A binder for this site on an SCO family protein from Burkholderiales faced a mixed chemical problem: it had to cover nonpolar and aromatic side chains while accommodating the charges and exposed backbone around them. The starting point was a 63-residue minibinder.

Target sequence: MPDLHLVRSDGSRTAFPQALDDGRPVALNFIYTSCTAICPVLSHSFAEFQRRLGPDRERVHMVSISIDPEQDTPRRLAEYAAHFEPGPQWEFYTGSAEASASLQRAFQAWFGGKMHHRPVTFLRAAPGQPWVRLEGFITPDELLVEYRRLVVPR

Starting binder: MEEQDIEDEEIERLLRMASKREGPPREGDIVDFINGDTGKVVFSFRVRRDPETGRLRLRLEFQ

Predicted starting complex, target first:
């Protein structure tokens, strides 16, 4: 993955992918604030996943990355996020068009434009581990099962 | 606000996820997504038929 800079919803600049490598497993999706269907569902699943984890949610690094940085200012992203009551473990990022395109390419999450965005969710157990790609509208319970599969020893 | 491409099968899945309703989506269906702690609706979709294309679409409403 190429080295990039993104902007958090609080306005701070962040190096990517380095921000993901704090030792925790990662749950990641792609959204944009003017998304009328797919993104609210994905974000709701993250919110209910967070709820089911309860205090254990601080053990997972949750990340939502905007694919529409031209419109998604840090302020607009914060306003969108507020609907879902994210905890401090759940961060929202925007950036430049170049950074957005690079991330979408790296995750193979480009679908021909934001209006063609498809529901995908990514899980990673730890830094250096492969990403697990989950296709479609995953429920909070399904996401929790997949997360536990990655992080709980058998 | 432009509506995303979404297939009828995906709308049907959303109906099952939110309301446990079975069967094909219909114009006028409402799909509520609930905060599991408070029971309050976070947002809803209203299913409508696009008069120009005849396809079903979702209208988003945050609470």
């Amino acid at each position: 993955m190429p080295d990039l800079h993104l902007v958090r919803s609080d306005g701070s600049r962040t190096a990517f992918p380095q921000a993901l490598d704090d030792g925790r497993p990662v749950a990641l999706n792609f959204i944009y604030t003017s998304c009328t269907a797919i993104c609210p569902v994905l974000s709701h699943s993250f919110a209910e996943f967070q709820r089911r984890l309860g205090p254990d949610r601080e053990r997972v690094h949750m990340v939502s990355i905007s694919i529409d940085p031209e419109q998604d200012t840090p302020r607009r992203l914060a306003e969108y996020a507020a609907h879902f009551e994210p905890g401090p473990q759940w961060e929202f990022y925007t950036g430049s068009a170049e950074a957005s395109a690079s991330l979408q390419r790296a995750f193979q999450a480009w679908f021909g434009g934001k209006m063609h965005h498809r529901p995908v969710t990514f899980l990673r157990a730890a830094p250096g581990q492969p990403w697990v790609r989950l296709e479609g509208f995953i429920t909070p319970d399904e996401l929790l099962v997949e997360y536990r599969r990655l992080v709980v020893p058998r | 606000m432009e509506e995303q491409d979404i297939e009828d099968e995906e709308i049907e899945r959303l109906l099952r996820m939110a309301s446990k309703r079975e069967g094909p989506p219909r114009e006028g269906d409402i799909v509520d997504f609930i905060n599991g702690d408070t029971g309050k609706v976070v947002f809803s979709f209203r299913v409508r038929r696009d008069p120009e294309t005849g396809r079903l679409r979702l209208r988003l409403e945050f609470q």

Binding was never measured; all structures and outcomes here were computed predictions. Each mutant was compared with its parent, the best design up to that point.

When phenylalanine 45 was changed to tyrosine, predicted recognition of the target continued essentially unaltered. This second-strand ring still lay against the target's Ala37 and Val41, and gained hydrogen bonds to the backbone of Thr36 and Ala37. These brought no net benefit, and the parent was retained.

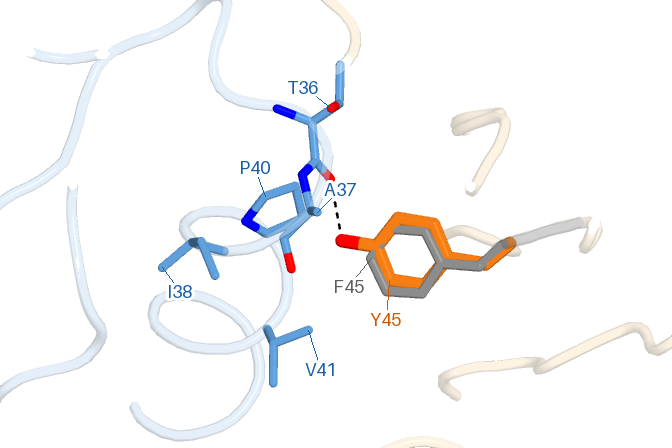
Phenylalanine 45 to tyrosine near the target's Thr36, Ala37 and Val41, with the old side chain gray, the new one orange and target residues blue. Throughout, dashed lines are the polar contacts of just the one model drawn; the text counts only contacts that most of the models share.

For phenylalanine 33 to isoleucine, the prediction was greatly reduced binding. The first-strand ring had covered the target's Val41 and His44, and without it no reliable complex emerged. A smaller, branched side chain apparently could not replace the flat aromatic face.

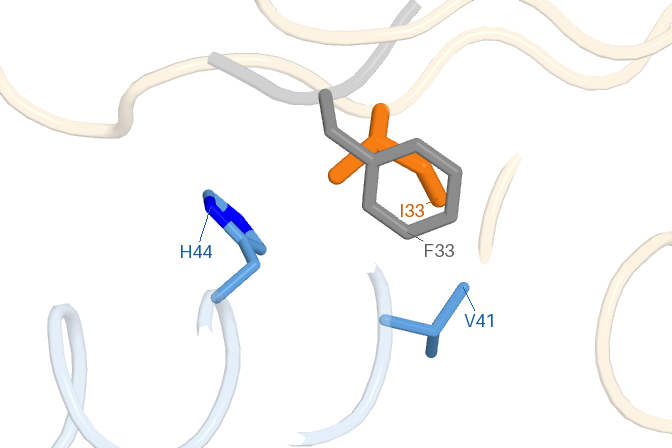
Phenylalanine 33 to isoleucine, beside the target's Val41 and His44.

With leucine 14 to glutamine and aspartate 37 to arginine, computed binding was sharply down. The helical leucine had rested on the target's Val41 and Phe137, while the loop aspartate paired with its Arg51. The mutant could not be placed with confidence. Burying a polar amide was a plausible cost, but the charge reversal was not tested separately.

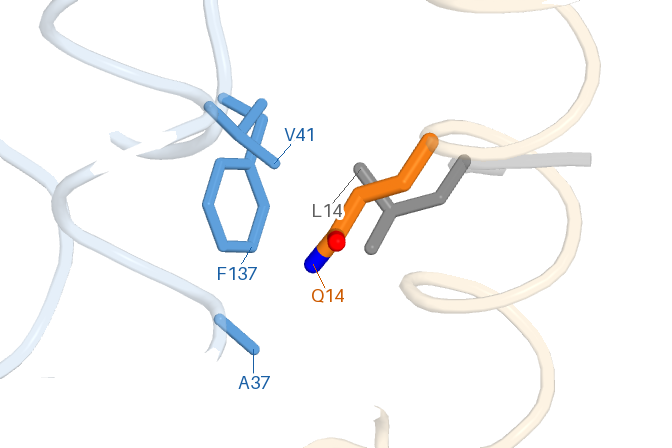
Leucine 14 to glutamine, with the target's Ala37, Val41 and Phe137.

Engineering in glutamine 4 to valine and phenylalanine 43 to leucine gave a far looser predicted partner. The glutamine, in the N-terminal loop, had hydrogen bonded to the target's Tyr32 and nearby backbone; the second-strand ring had spanned its Pro40, Val41, His44 and Phe84. No dependable binding mode remained, and either loss could have been responsible.

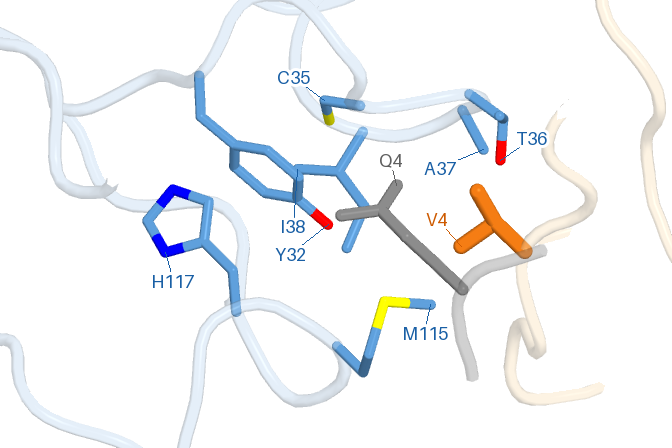
Glutamine 4 to valine, overlaid on the parent's pose near the target's Tyr32, Ala37 and Ile38.

When aspartate 5 was changed to glutamate and leucine 60 to valine, modelled recognition deteriorated. The loop aspartate had hydrogen bonded to the target's Met115, His116 and Arg118, whereas the longer glutamate made only glancing contact. Valine, on the third strand, still met the target's Thr36 and Pro40 and added a backbone hydrogen bond, so the lost loop bonds seemed the likelier cause.

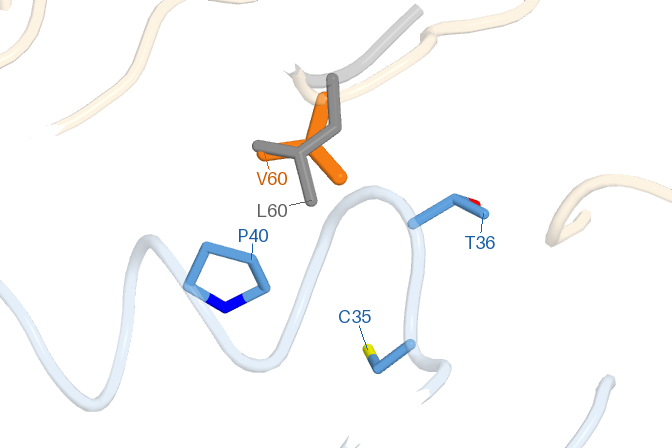
Leucine 60 to valine, beside the target's Cys35, Thr36 and Pro40.

For glutamate 3 to tryptophan with asparagine 35 to histidine, the prediction was little effect on binding. The tryptophan only grazed the target's Met115. The loop histidine kept the hydrogen bond to the target's Glu85 and added one to Arg51, but the binder's Gln4 lost its bond to Tyr32. Neither change was kept.

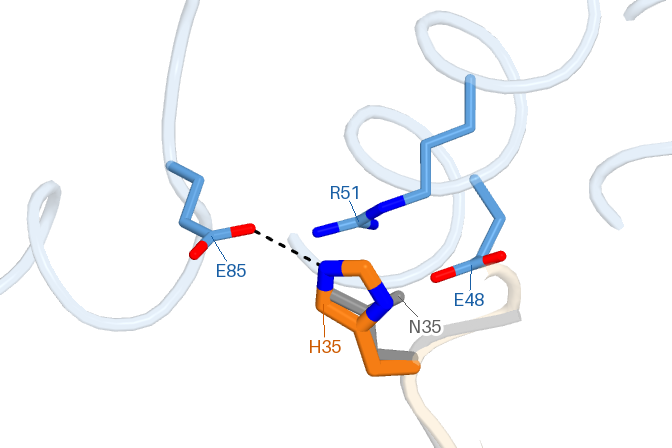
Asparagine 35 to histidine, among the target's Glu48, Arg51 and Glu85.

With phenylalanine 62 to tryptophan, computed binding was up. The third-strand phenylalanine had touched the target's Pro40, His83 and Phe84; the larger indole kept these contacts and reached Tyr80. Fuller coverage of this aromatic cluster probably explained the gain, and the mutant became the parent.

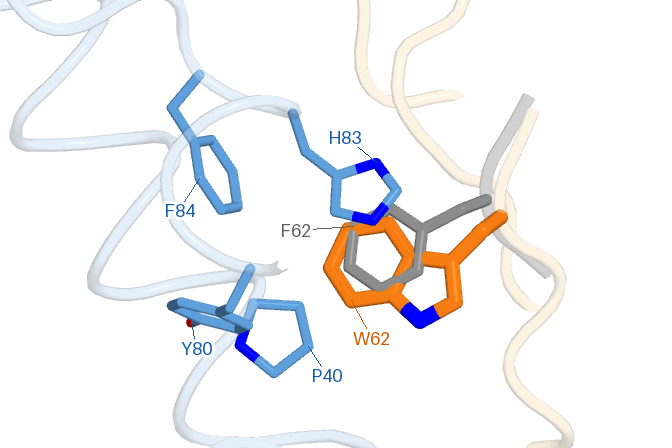
Phenylalanine 62 to tryptophan, with the target's Pro40, Tyr80, His83 and Phe84.

Introducing glutamate 2 to aspartate and glutamine 4 to valine made a looser predicted partner. Position 2, previously almost detached, gained hydrogen bonds to the target's Ser34 and Thr36 and a salt bridge to Lys114. Valine still touched the target's Ile38 but lost all the glutamine's hydrogen bonds, a loss that may have outweighed those gains.

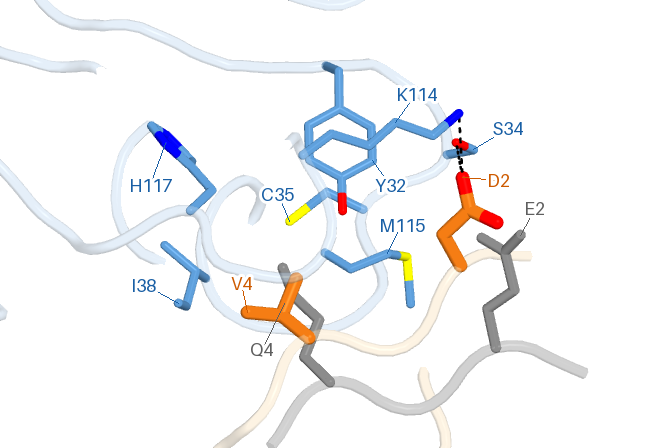
Glutamine 4 to valine and glutamate 2 to aspartate, near the target's Tyr32, Ser34, Ile38 and Lys114.

When glutamate 2 to aspartate was paired with valine 42 to methionine, predicted recognition hardly moved. The aspartate now held no stable contact, and the second-strand methionine kept the target's Phe84 but lost His83. The parent stood, and the tolerance of Asp2 strengthened the suspicion that Val4 had harmed the previous mutant.

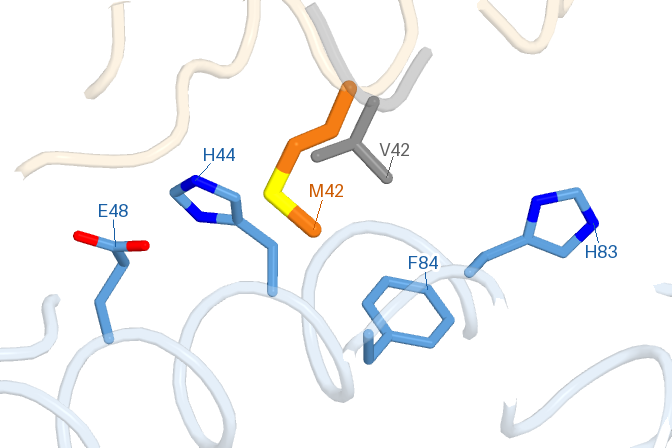
Valine 42 to methionine, beside the target's His83 and Phe84.

For isoleucine 6 to tryptophan with phenylalanine 33 to asparagine, the prediction was much weaker binding. Loop position 6 moved from the target's Phe137 to Ile38, and asparagine kept His44 but uncovered Val41. The result again suggested that the binder needed Phe33, although the bulky tryptophan might have contributed.

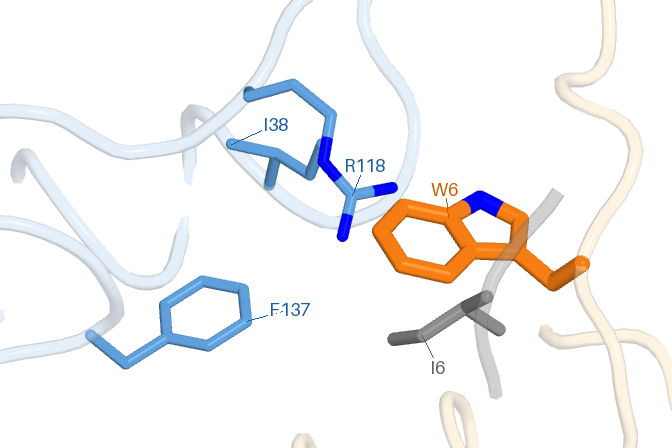
Isoleucine 6 to tryptophan, with the target's Ile38, Arg118 and Phe137.

With leucine 14 to methionine and aspartate 37 to arginine, computed binding rose. Flexible, nonpolar methionine retained the target's Val41 and Phe137 and extended to Ala37. Position 37 exchanged contact with the target's Arg51 for a salt bridge to Glu85. Credit could not be divided, and both changes entered the new parent. Since Arg37 was acceptable here, Gln14 was probably the earlier liability.

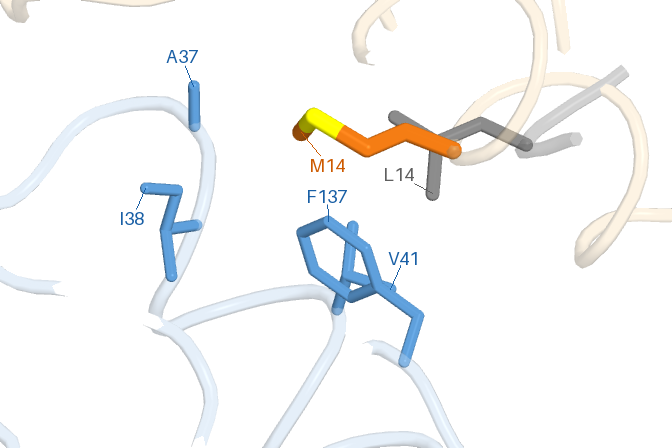
Leucine 14 to methionine, among the target's Ala37, Ile38, Val41 and Phe137.

Engineering in methionine 14 to tryptophan and arginine 37 to glutamate gave a much looser predicted partner. Tryptophan touched the target's Ile38 in place of Val41, and glutamate gave up the Glu85 salt bridge to lie against Arg51. The binder's Glu10 also lost the target's Arg118 and Phe137, perhaps because the bulky indole displaced the helix.

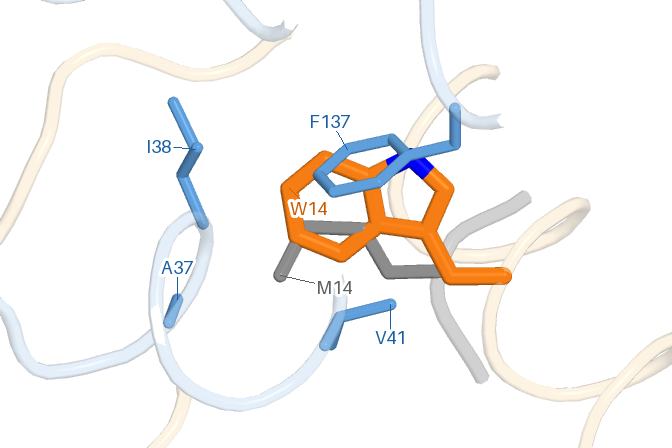
Methionine 14 to tryptophan, with the target's Ala37, Ile38, Val41 and Phe137.

When glycine 36 was changed to serine, modelled recognition stayed about the same. This loop residue kept its backbone hydrogen bond to the target's Glu48 and added another through the hydroxyl. The binder's Arg37, however, came close to the like-charged Arg51 of the target, possibly offsetting the benefit. Glycine was retained.

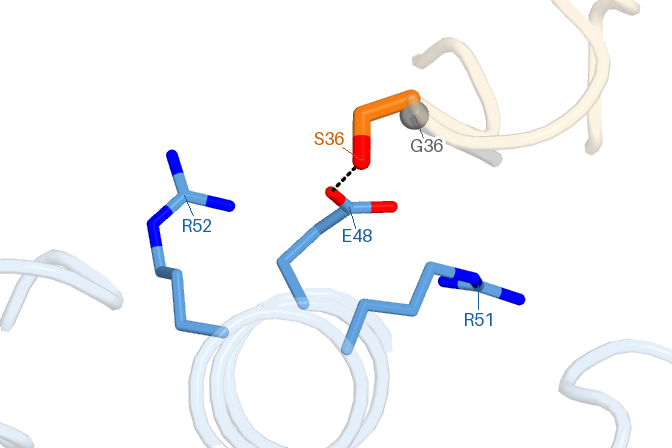
Glycine 36 to serine, near the target's Glu48, Arg51 and Arg52.

For phenylalanine 45 to methionine, the prediction was reduced binding. Methionine reached the target's Ala37 but not Val41, which both phenylalanine and tyrosine had covered. Nonpolar character alone was apparently insufficient.

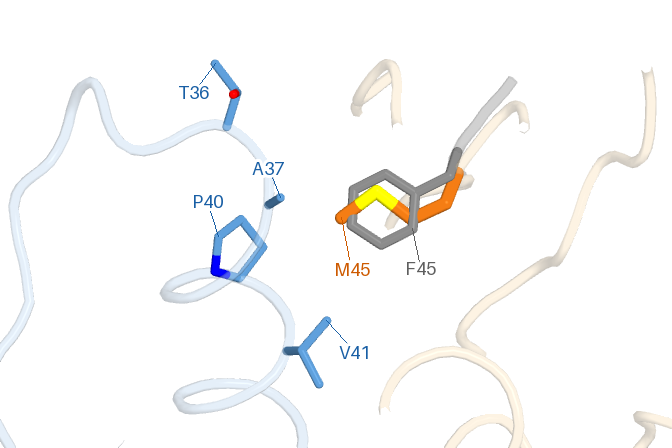
Phenylalanine 45 to methionine, beside the target's Ala37 and Val41.

With isoleucine 34 to asparagine and phenylalanine 45 to histidine, computed binding fell steeply. Position 34, on the first strand, kept its backbone hydrogen bond to the target's His44, so its contacts explained no loss. Histidine bonded to the target's Thr36 backbone but, like methionine, missed Val41. The smaller, polar ring was a likely contributor, though it was not isolated.

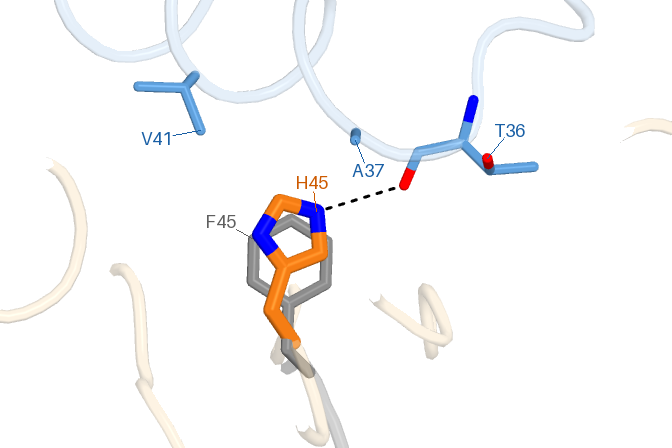
Phenylalanine 45 to histidine, with the target's Thr36, Ala37 and Val41.

Introducing glutamate 10 to aspartate left the binder an essentially unchanged partner in the prediction. The shorter helical acid preserved both the salt bridge to the target's Arg118 and contact with Phe137, suggesting that either length served. The parent was kept.

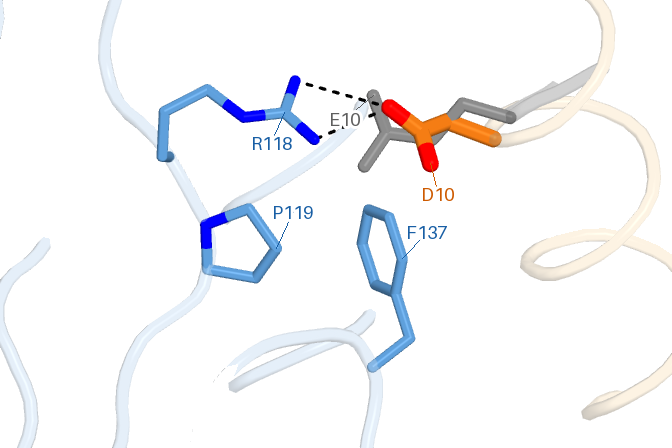
Glutamate 10 to aspartate, near the target's Arg118 and Phe137.

When glutamate 2 was changed to asparagine and glutamate 3 to lysine, predicted recognition improved. Both loop glutamates had only brushed the target; now asparagine rested on its Ala37 and lysine on its Met115. Closer seating or reduced negative charge on this acidic tail might have helped, and the two changes were carried forward together.

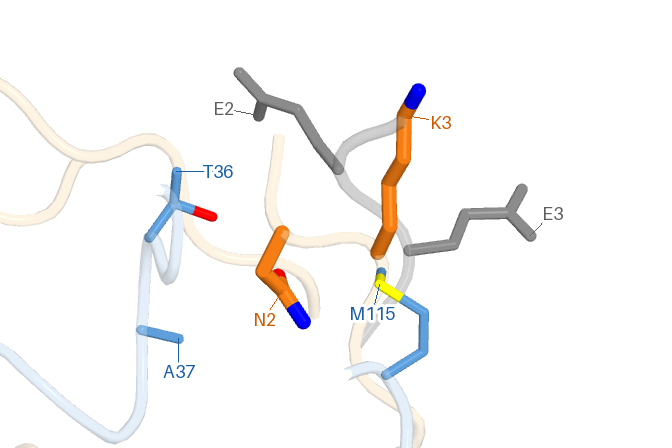
Glutamate 2 to asparagine and glutamate 3 to lysine, with the target's Thr36, Ala37 and Met115.

This mutant was the best overall. Carrying Asn2, Lys3, Met14, Arg37 and Trp62, it had a confidently modelled interface and was predicted to bind far better than the starting design.

Final binder: MNKQDIEDEEIERMLRMASKREGPPREGDIVDFINGRTGKVVFSFRVRRDPETGRLRLRLEWQ

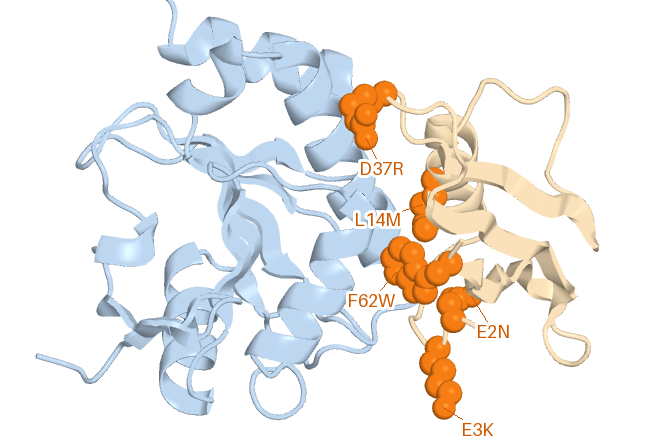
The final complex, with the target pale blue, the binder pale orange and side chains that differ from the start as orange spheres.

The predictions favored a nonpolar center built around the target's Pro40 and Val41. On the binder, this meant phenylalanine at 33, phenylalanine or tyrosine at 45, and a medium-sized nonpolar residue such as methionine at 14, which joined Met17 against the target's Phe137. Phe43 also belonged to this center, although it was never changed alone. At 62, tryptophan was preferred against the target's Tyr80, His83 and Phe84.

Around that center, the favored binder had a hydrogen-bonding glutamine at 4 for the target's Tyr32, an acid at 10 for Arg118, arginine at 37 for Glu85, and asparagine and lysine at 2 and 3, with the caveat that most of these were judged in pairs. The predictions argued against shrinking the central rings, placing a polar or very bulky residue at 14, or sacrificing the loop hydrogen bonds at 4 and 5. Extra hydrogen bonds at the margins did not by themselves improve predicted binding.